Q: The target is the Phage-Barnase-EndoU-ColicinE5/D-RelE like nuclease 2 domain-containing protein from a Candidatus Bathyarchaeota archaeon.

Target sequence: MEGCDEFTVSDNVVKHVFKRHRDWVNMIGLRSVEDVKTFMMDVLKRPDEVYRDNFNGNIRYFLRRISDDYWLCVITVGSEARTAYLINQKKYSRYRVARWL

Starting nanobody, numbered sequentially: QVQLQESGGGLVQAGGSLRLSCAASGRGIRILDAGWYRQAPGKERELVATITYGGDTDYADSVRGRFTIARDNAKNTVYLQMNSLNPEDTAVYYCNADLRYRDEPEEGEYWGQGTQVTVSS

This is the structural model for those sequences.
Amino acid sequence: MEGCDEFTVSDNVVKHVFKRHRDWVNMIGLRSVEDVKTFMMDVLKRPDEVYRDNFNGNIRYFLRRISDDYWLCVITVGSEARTAYLINQKKYSRYRVARWL
Amino acid sequence: QVQLQESGGGLVQAGGSLRLSCAASGRGIRILDAGWYRQAPGKERELVATITYGGDTDYADSVRGRFTIARDNAKNTVYLQMNSLNPEDTAVYYCNADLRYRDEPEEGEYWGQGTQVTVSS
Repeated sequence: MEGCDEFTVSDNVVKHVFKRHRDWVNMIGLRSVEDVKTFMMDVLKRPDEVYRDNFNGNIRYFLRRISDDYWLCVITVGSEARTAYLINQKKYSRYRVARWL
Repeated sequence: QVQLQESGGGLVQAGGSLRLSCAASGRGIRILDAGWYRQAPGKERELVATITYGGDTDYADSVRGRFTIARDNAKNTVYLQMNSLNPEDTAVYYCNADLRYRDEPEEGEYWGQGTQVTVSS
């Protein structure tokens, strides 16, 4: 069900990621707007895990495991990507009990 | 731009009560999960109580039954009611919370600067 949606990753969202969340972009070695956009879309289409926000059901979290210590979390409102950032094991465990459905 | 501010600390006699408040500043900012921590001189900072956005609470064994964490989402504030205080409760108390701006999924973890609680015998 979650993998059947059509998603949008805009240039503005990618600029936001470069401004606020560059750590994962650098960790993966991505260099261009197109590369980041493609990677985020890949996570949305083929996530390892998907969760809904328990506060706002229009928010979904699409997770890709990127190392032993980190997931990349691409987050949507409806079908539109709004941000992407790293979460570590501790934050993952907290979200599982307190943030996700 | 975004701050957590603790208040309500002070000097109190053993057996007394205090209520700590932790308010998040900024329009559209919401406290999601939050907690109170404390640090006595020469000790590590320890968790005292937590509350989820949905209101589920948990407590350290040393304060269970004496302290109550609560939230008022309309005031964007978390409280710690401390009853039956004893000198071992003396510490700087810190608020910690995840804050979200409006309906944006972006969030950050914030700490207050701390408020001193001193319980005299």

A: Every structure and binding outcome here is computed rather than measured.

Q: What does P to N at position 105 in the binder's CDR3 do?

A: P105 rests against target I59, I75, V77 and R82. The variant is predicted to bind more weakly than the start. Its placement is uncertain, but polar asparagine probably suits this largely hydrophobic patch poorly.

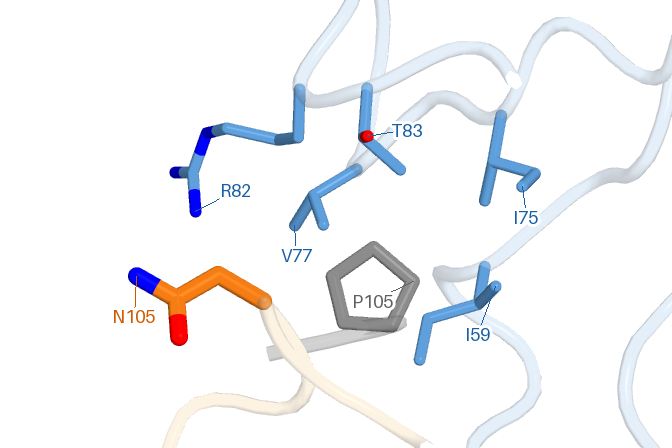
P (gray) to N (orange) at position 105, overlaid on the earlier pose, with target I59, I75, V77 and R82 in blue. Each close-up shows one of several predicted models, with close polar atoms joined by dashes; some don't hold up in repeat predictions, and the text doesn't count them.

Q: And D to R at position 103?

A: This CDR3 aspartate only grazes target N56 and I59. Computed binding is essentially unchanged, so the start remains the baseline. No reliable pose emerges to explain why.

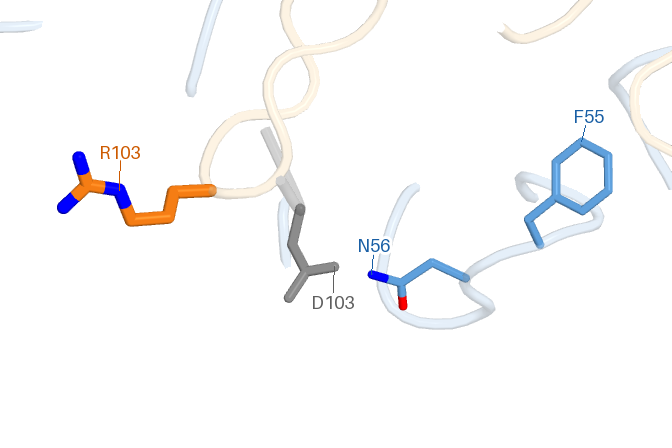
D to R at position 103, near target F55 and N56.

Q: What about Y to E at position 53, in CDR2?

A: The tyrosine lies against target F55. Computed binding goes up sharply, making this the baseline. In a shifted pose, E53 contacts target A98 and forms a salt bridge with R99, a charge pairing that may drive the gain. Binder R30, R100 and R102 gain contacts around target N54 and F55, while binder D33 and D98 lose salt bridges.

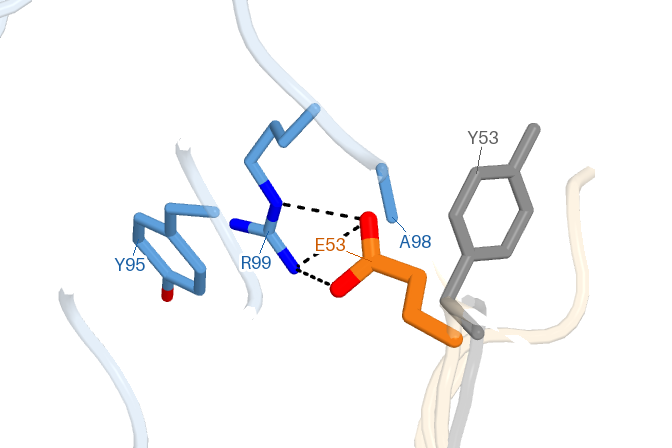
Y to E at position 53, with the old binder overlaid on the new pose, beside target A98 and R99.

Q: How does Y to I at position 101 fare?

A: Y101, in CDR3, just brushes target F55. The variant is predicted to bind far more weakly and cannot be placed reliably. So light a contact does not explain the loss.

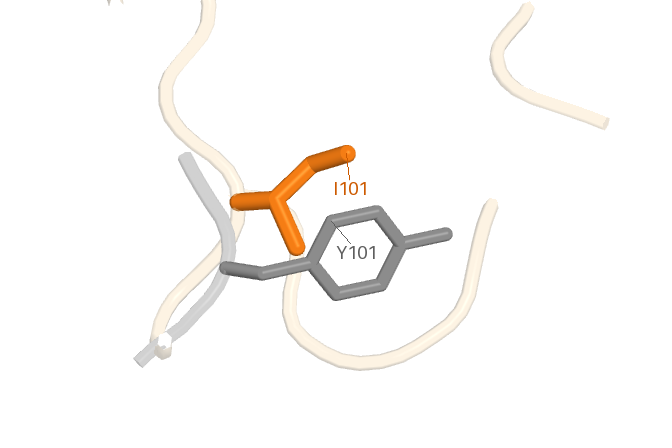
Y to I at position 101, with no target residue close enough to show.

Q: What happens with G to R at position 54?

A: This CDR2 glycine scarcely reaches target A98. Computed binding goes down steeply. The pose is uncertain, but a bulky cation may fit badly near target R94 and R99.

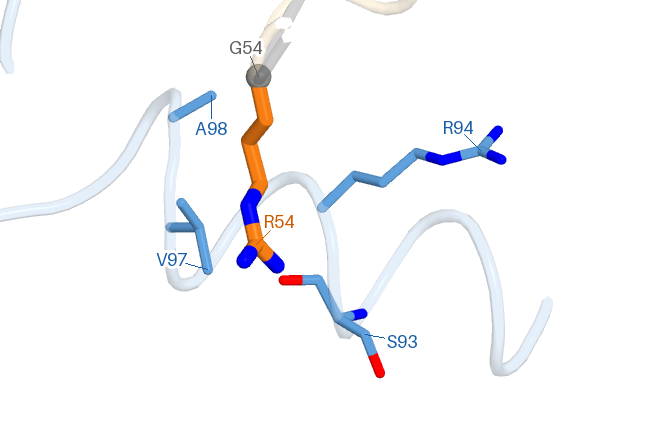
G to R at position 54, overlaid on the earlier pose, near target R94, V97 and A98.

Q: And G to L at position 28, in CDR1?

A: The glycine makes marginal contact with target F55. Predicted binding holds about level, and the baseline stays. Leucine also only skims F55, apparently adding little.

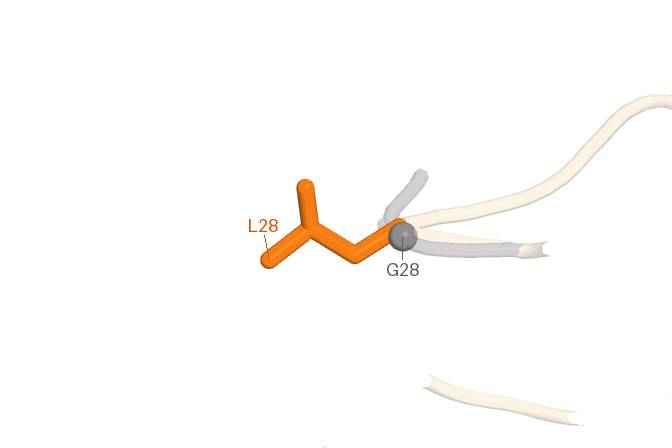
G to L at position 28, with no target residue within drawing range.

Q: What about R to A at position 100 with E to A at position 106?

A: In CDR3, R100 forms a salt bridge with target D53 and leans on F55, though near the like-charged R99. Binder E106 hydrogen-bonds to target H16, H21 and T83 and pairs with R20. This variant is predicted to bind much more weakly. It has no dependable pose; losing those polar contacts is a plausible cause, but neither mutation is isolated.

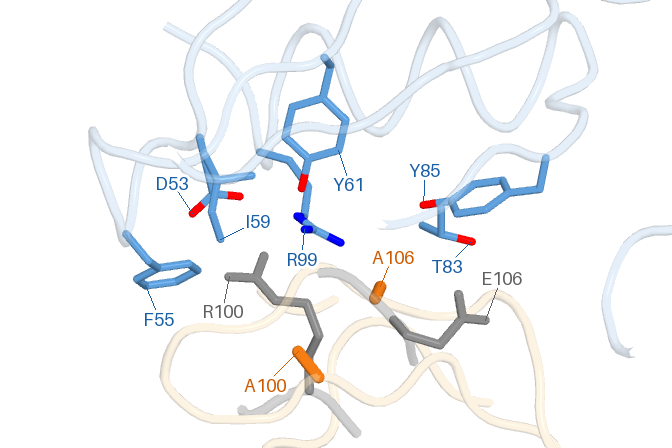
R to A at position 100 and E to A at position 106, with target D53, F55, T83 and R99.

Q: What does E to W at position 106 do alone?

A: It replaces that same glutamate, held by target H16, R20, H21 and T83. Computed binding goes down. The binder shifts, and tryptophan only grazes target T83 and Y85, suggesting that bulk cannot replace the polar network.

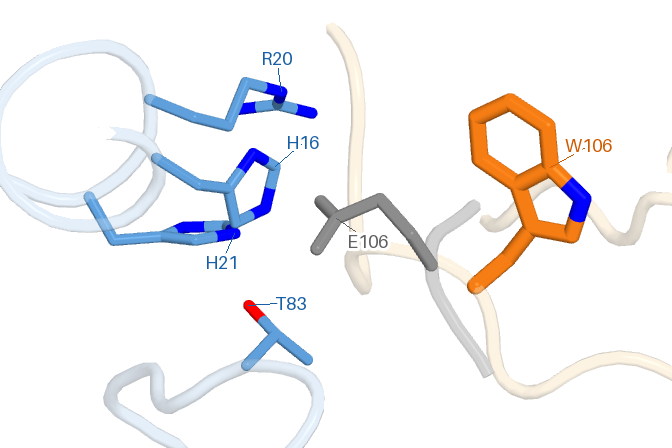
E to W at position 106, beside target H16, R20, H21 and T83.

Q: And E to H at position 106?

A: The same glutamate contacts are at stake, and the variant is predicted to bind more weakly. In a shifted pose, histidine hydrogen-bonds to target Y85 and meets Y95. Both replacements suggest that the glutamate's site prefers a negative charge.

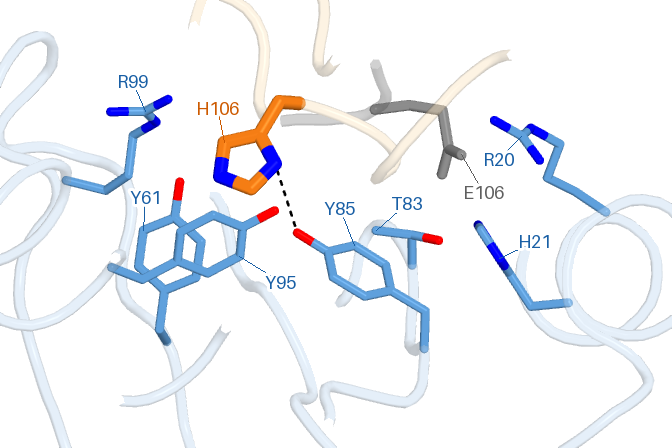
E to H at position 106, among target R20, H21, Y85 and Y95.

Q: How about R to W at position 102, in CDR3?

A: R102 lies against target F55 and N56, hydrogen-bonding to both. Computed binding drops. Tryptophan keeps the packing and the bond to N56 but loses the bond to the F55 backbone, which may explain the decline.

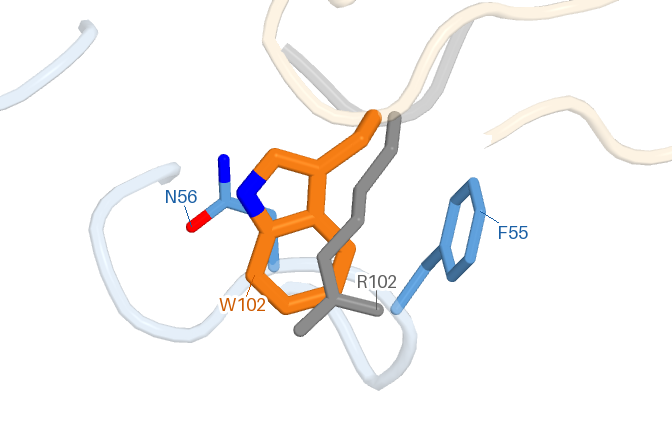
R to W at position 102, beside target F55 and N56.

Q: What comes of R to F at position 30?

A: This CDR1 arginine hydrogen-bonds to target N54 and rests on F55. The mutation weakens predicted binding. Phenylalanine finds no lasting contact, and binder R102 stops packing against target F55, so that edge probably loosens.

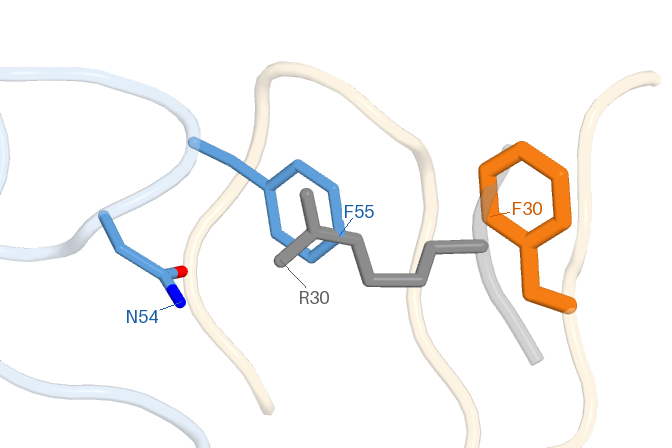
R to F at position 30, near target N54 and F55.

Q: And G to P at position 108?

A: This CDR3 glycine has no consistent target contact. The variant is predicted to bind more tightly and becomes the baseline. Proline nestles against target H21 and Y85, and its backbone hydrogen-bonds to R20. The pose shifts, pairing binder D98 with target K91 while binder R30 loses its hydrogen bond. Added packing and a stiffer loop may both help.

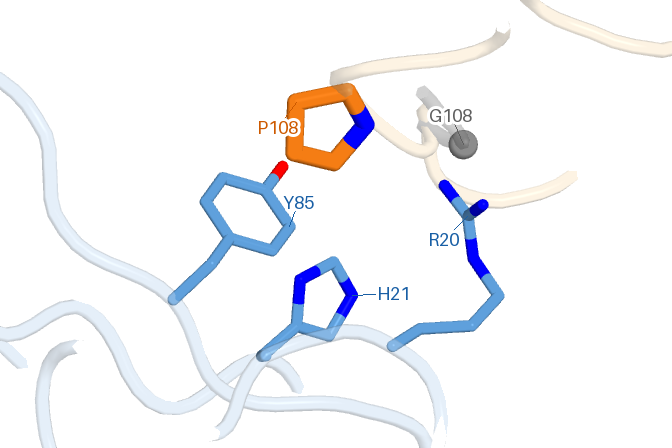
G to P at position 108, with the old binder overlaid on the new pose, by target R20, H21 and Y85.

Q: What about R to F at position 30 with R to A at position 100?

A: Binder R30 now only brushes target F55, while binder R100 still engages target D53 and F55. Computed binding falls a long way. No trustworthy pose results; losing the salt bridge may matter, though the effects cannot be separated.

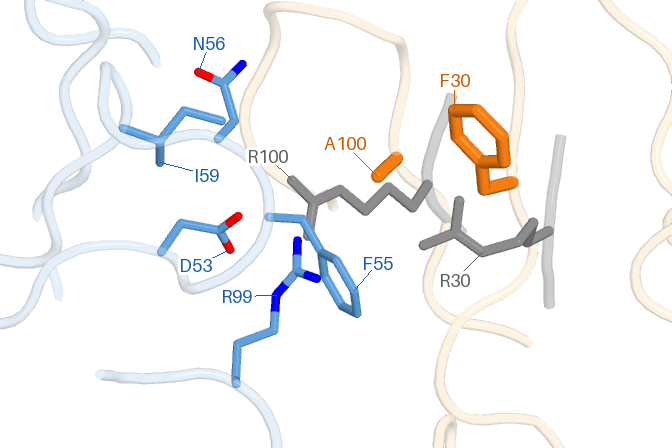
R to F at position 30 and R to A at position 100, near target D53 and F55.

Q: How do L to Y at position 32 and E to Y at position 53 fare together?

A: L32, in CDR1, lightly touches target R99, with which binder E53 forms a salt bridge. Computed binding goes up, and both mutations enter the baseline. Y32 now presses against that arginine, while the restored Y53 barely reaches it. Aromatic packing may offset the lost bridge, but neither mutation can be credited alone.

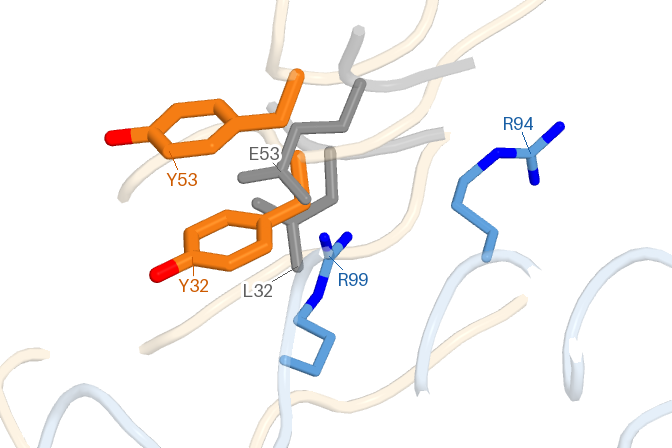
L to Y at position 32 and E to Y at position 53, beside target R94 and R99.

Q: And T to D at position 52 with R to A at position 100?

A: T52, in CDR2, sits against target R94, and binder R100 holds target D53 and F55. Predicted binding is far weaker. D52 keeps its contact, but A100 has no stable partner, and binder D33 trades target R99 for K91. Every variant lacking R100 fares badly, which implicates it, although each carries another mutation.

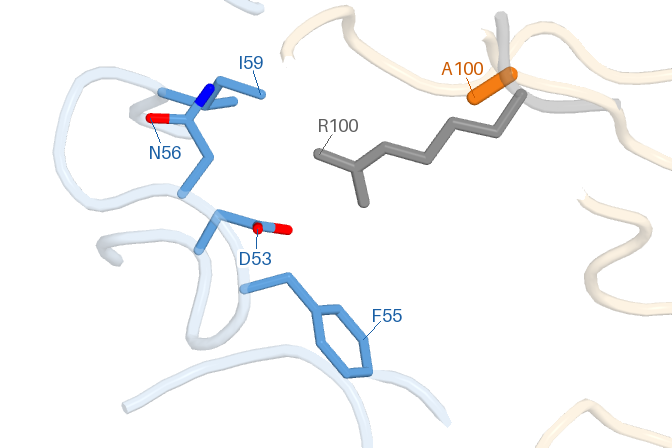
R to A at position 100, with target D53, F55, N56 and I59.

Q: What about D to E at position 33 with E to K at position 109?

A: D33, in CDR1, bridges target R94 and R99; the backbone of E109, in CDR3, hydrogen-bonds to target R20. Computed binding goes down markedly. With no reliable pose, the cause is unclear: the longer acid may misalign, or lysine may repel target R20.

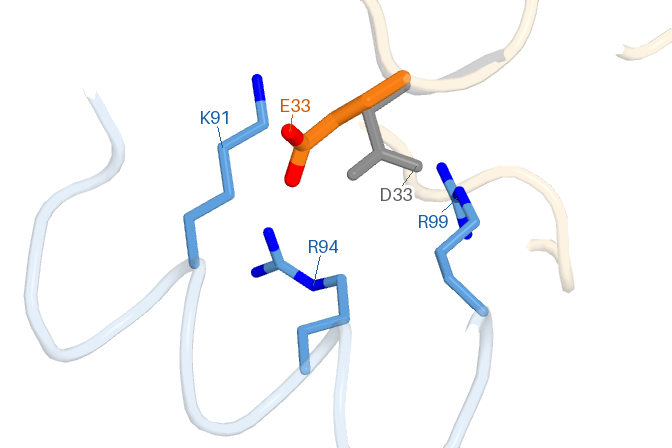
D to E at position 33, overlaid on the earlier pose, near target K91, R94 and R99.

Q: Which design is best overall?

A: The one carrying L to Y at position 32 and G to P at position 108, with position 53 back to tyrosine. It has a confidently modelled interface and is predicted to bind far more tightly than the start.

Its sequence: QVQLQESGGGLVQAGGSLRLSCAASGRGIRIYDAGWYRQAPGKERELVATITYGGDTDYADSVRGRFTIARDNAKNTVYLQMNSLNPEDTAVYYCNADLRYRDEPEEPEYWGQGTQVTVSS

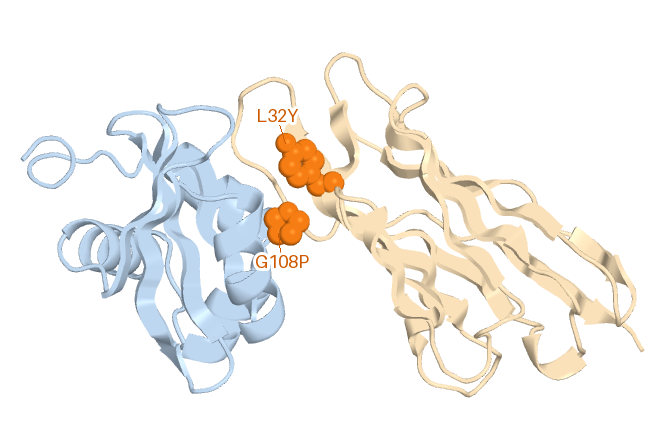
The final complex, with the target pale blue, the binder pale orange and side chains differing from the start as orange spheres.

Q: What does this target want from a binder?

A: The predictions favor acidic side chains facing its basic ones: binder D33 with target R94 and R99, and likewise D98 with K91, E104 with R82, E106 with R99, and E107 with R20. In the best design, E107 fills the site at target H16, H21 and T83 that binder E106 holds earlier. Binder R100 supplies a positive charge for target D53.

They also favor prolines at binder positions 105, on the hydrophobic patch, and 108, against target H21 and Y85, and possibly tyrosine at 32 against target R99. They disfavor asparagine at 105, arginine at 54, isoleucine at 101, tryptophan at 102, phenylalanine at 30, and variants that give up binder R100 or E106.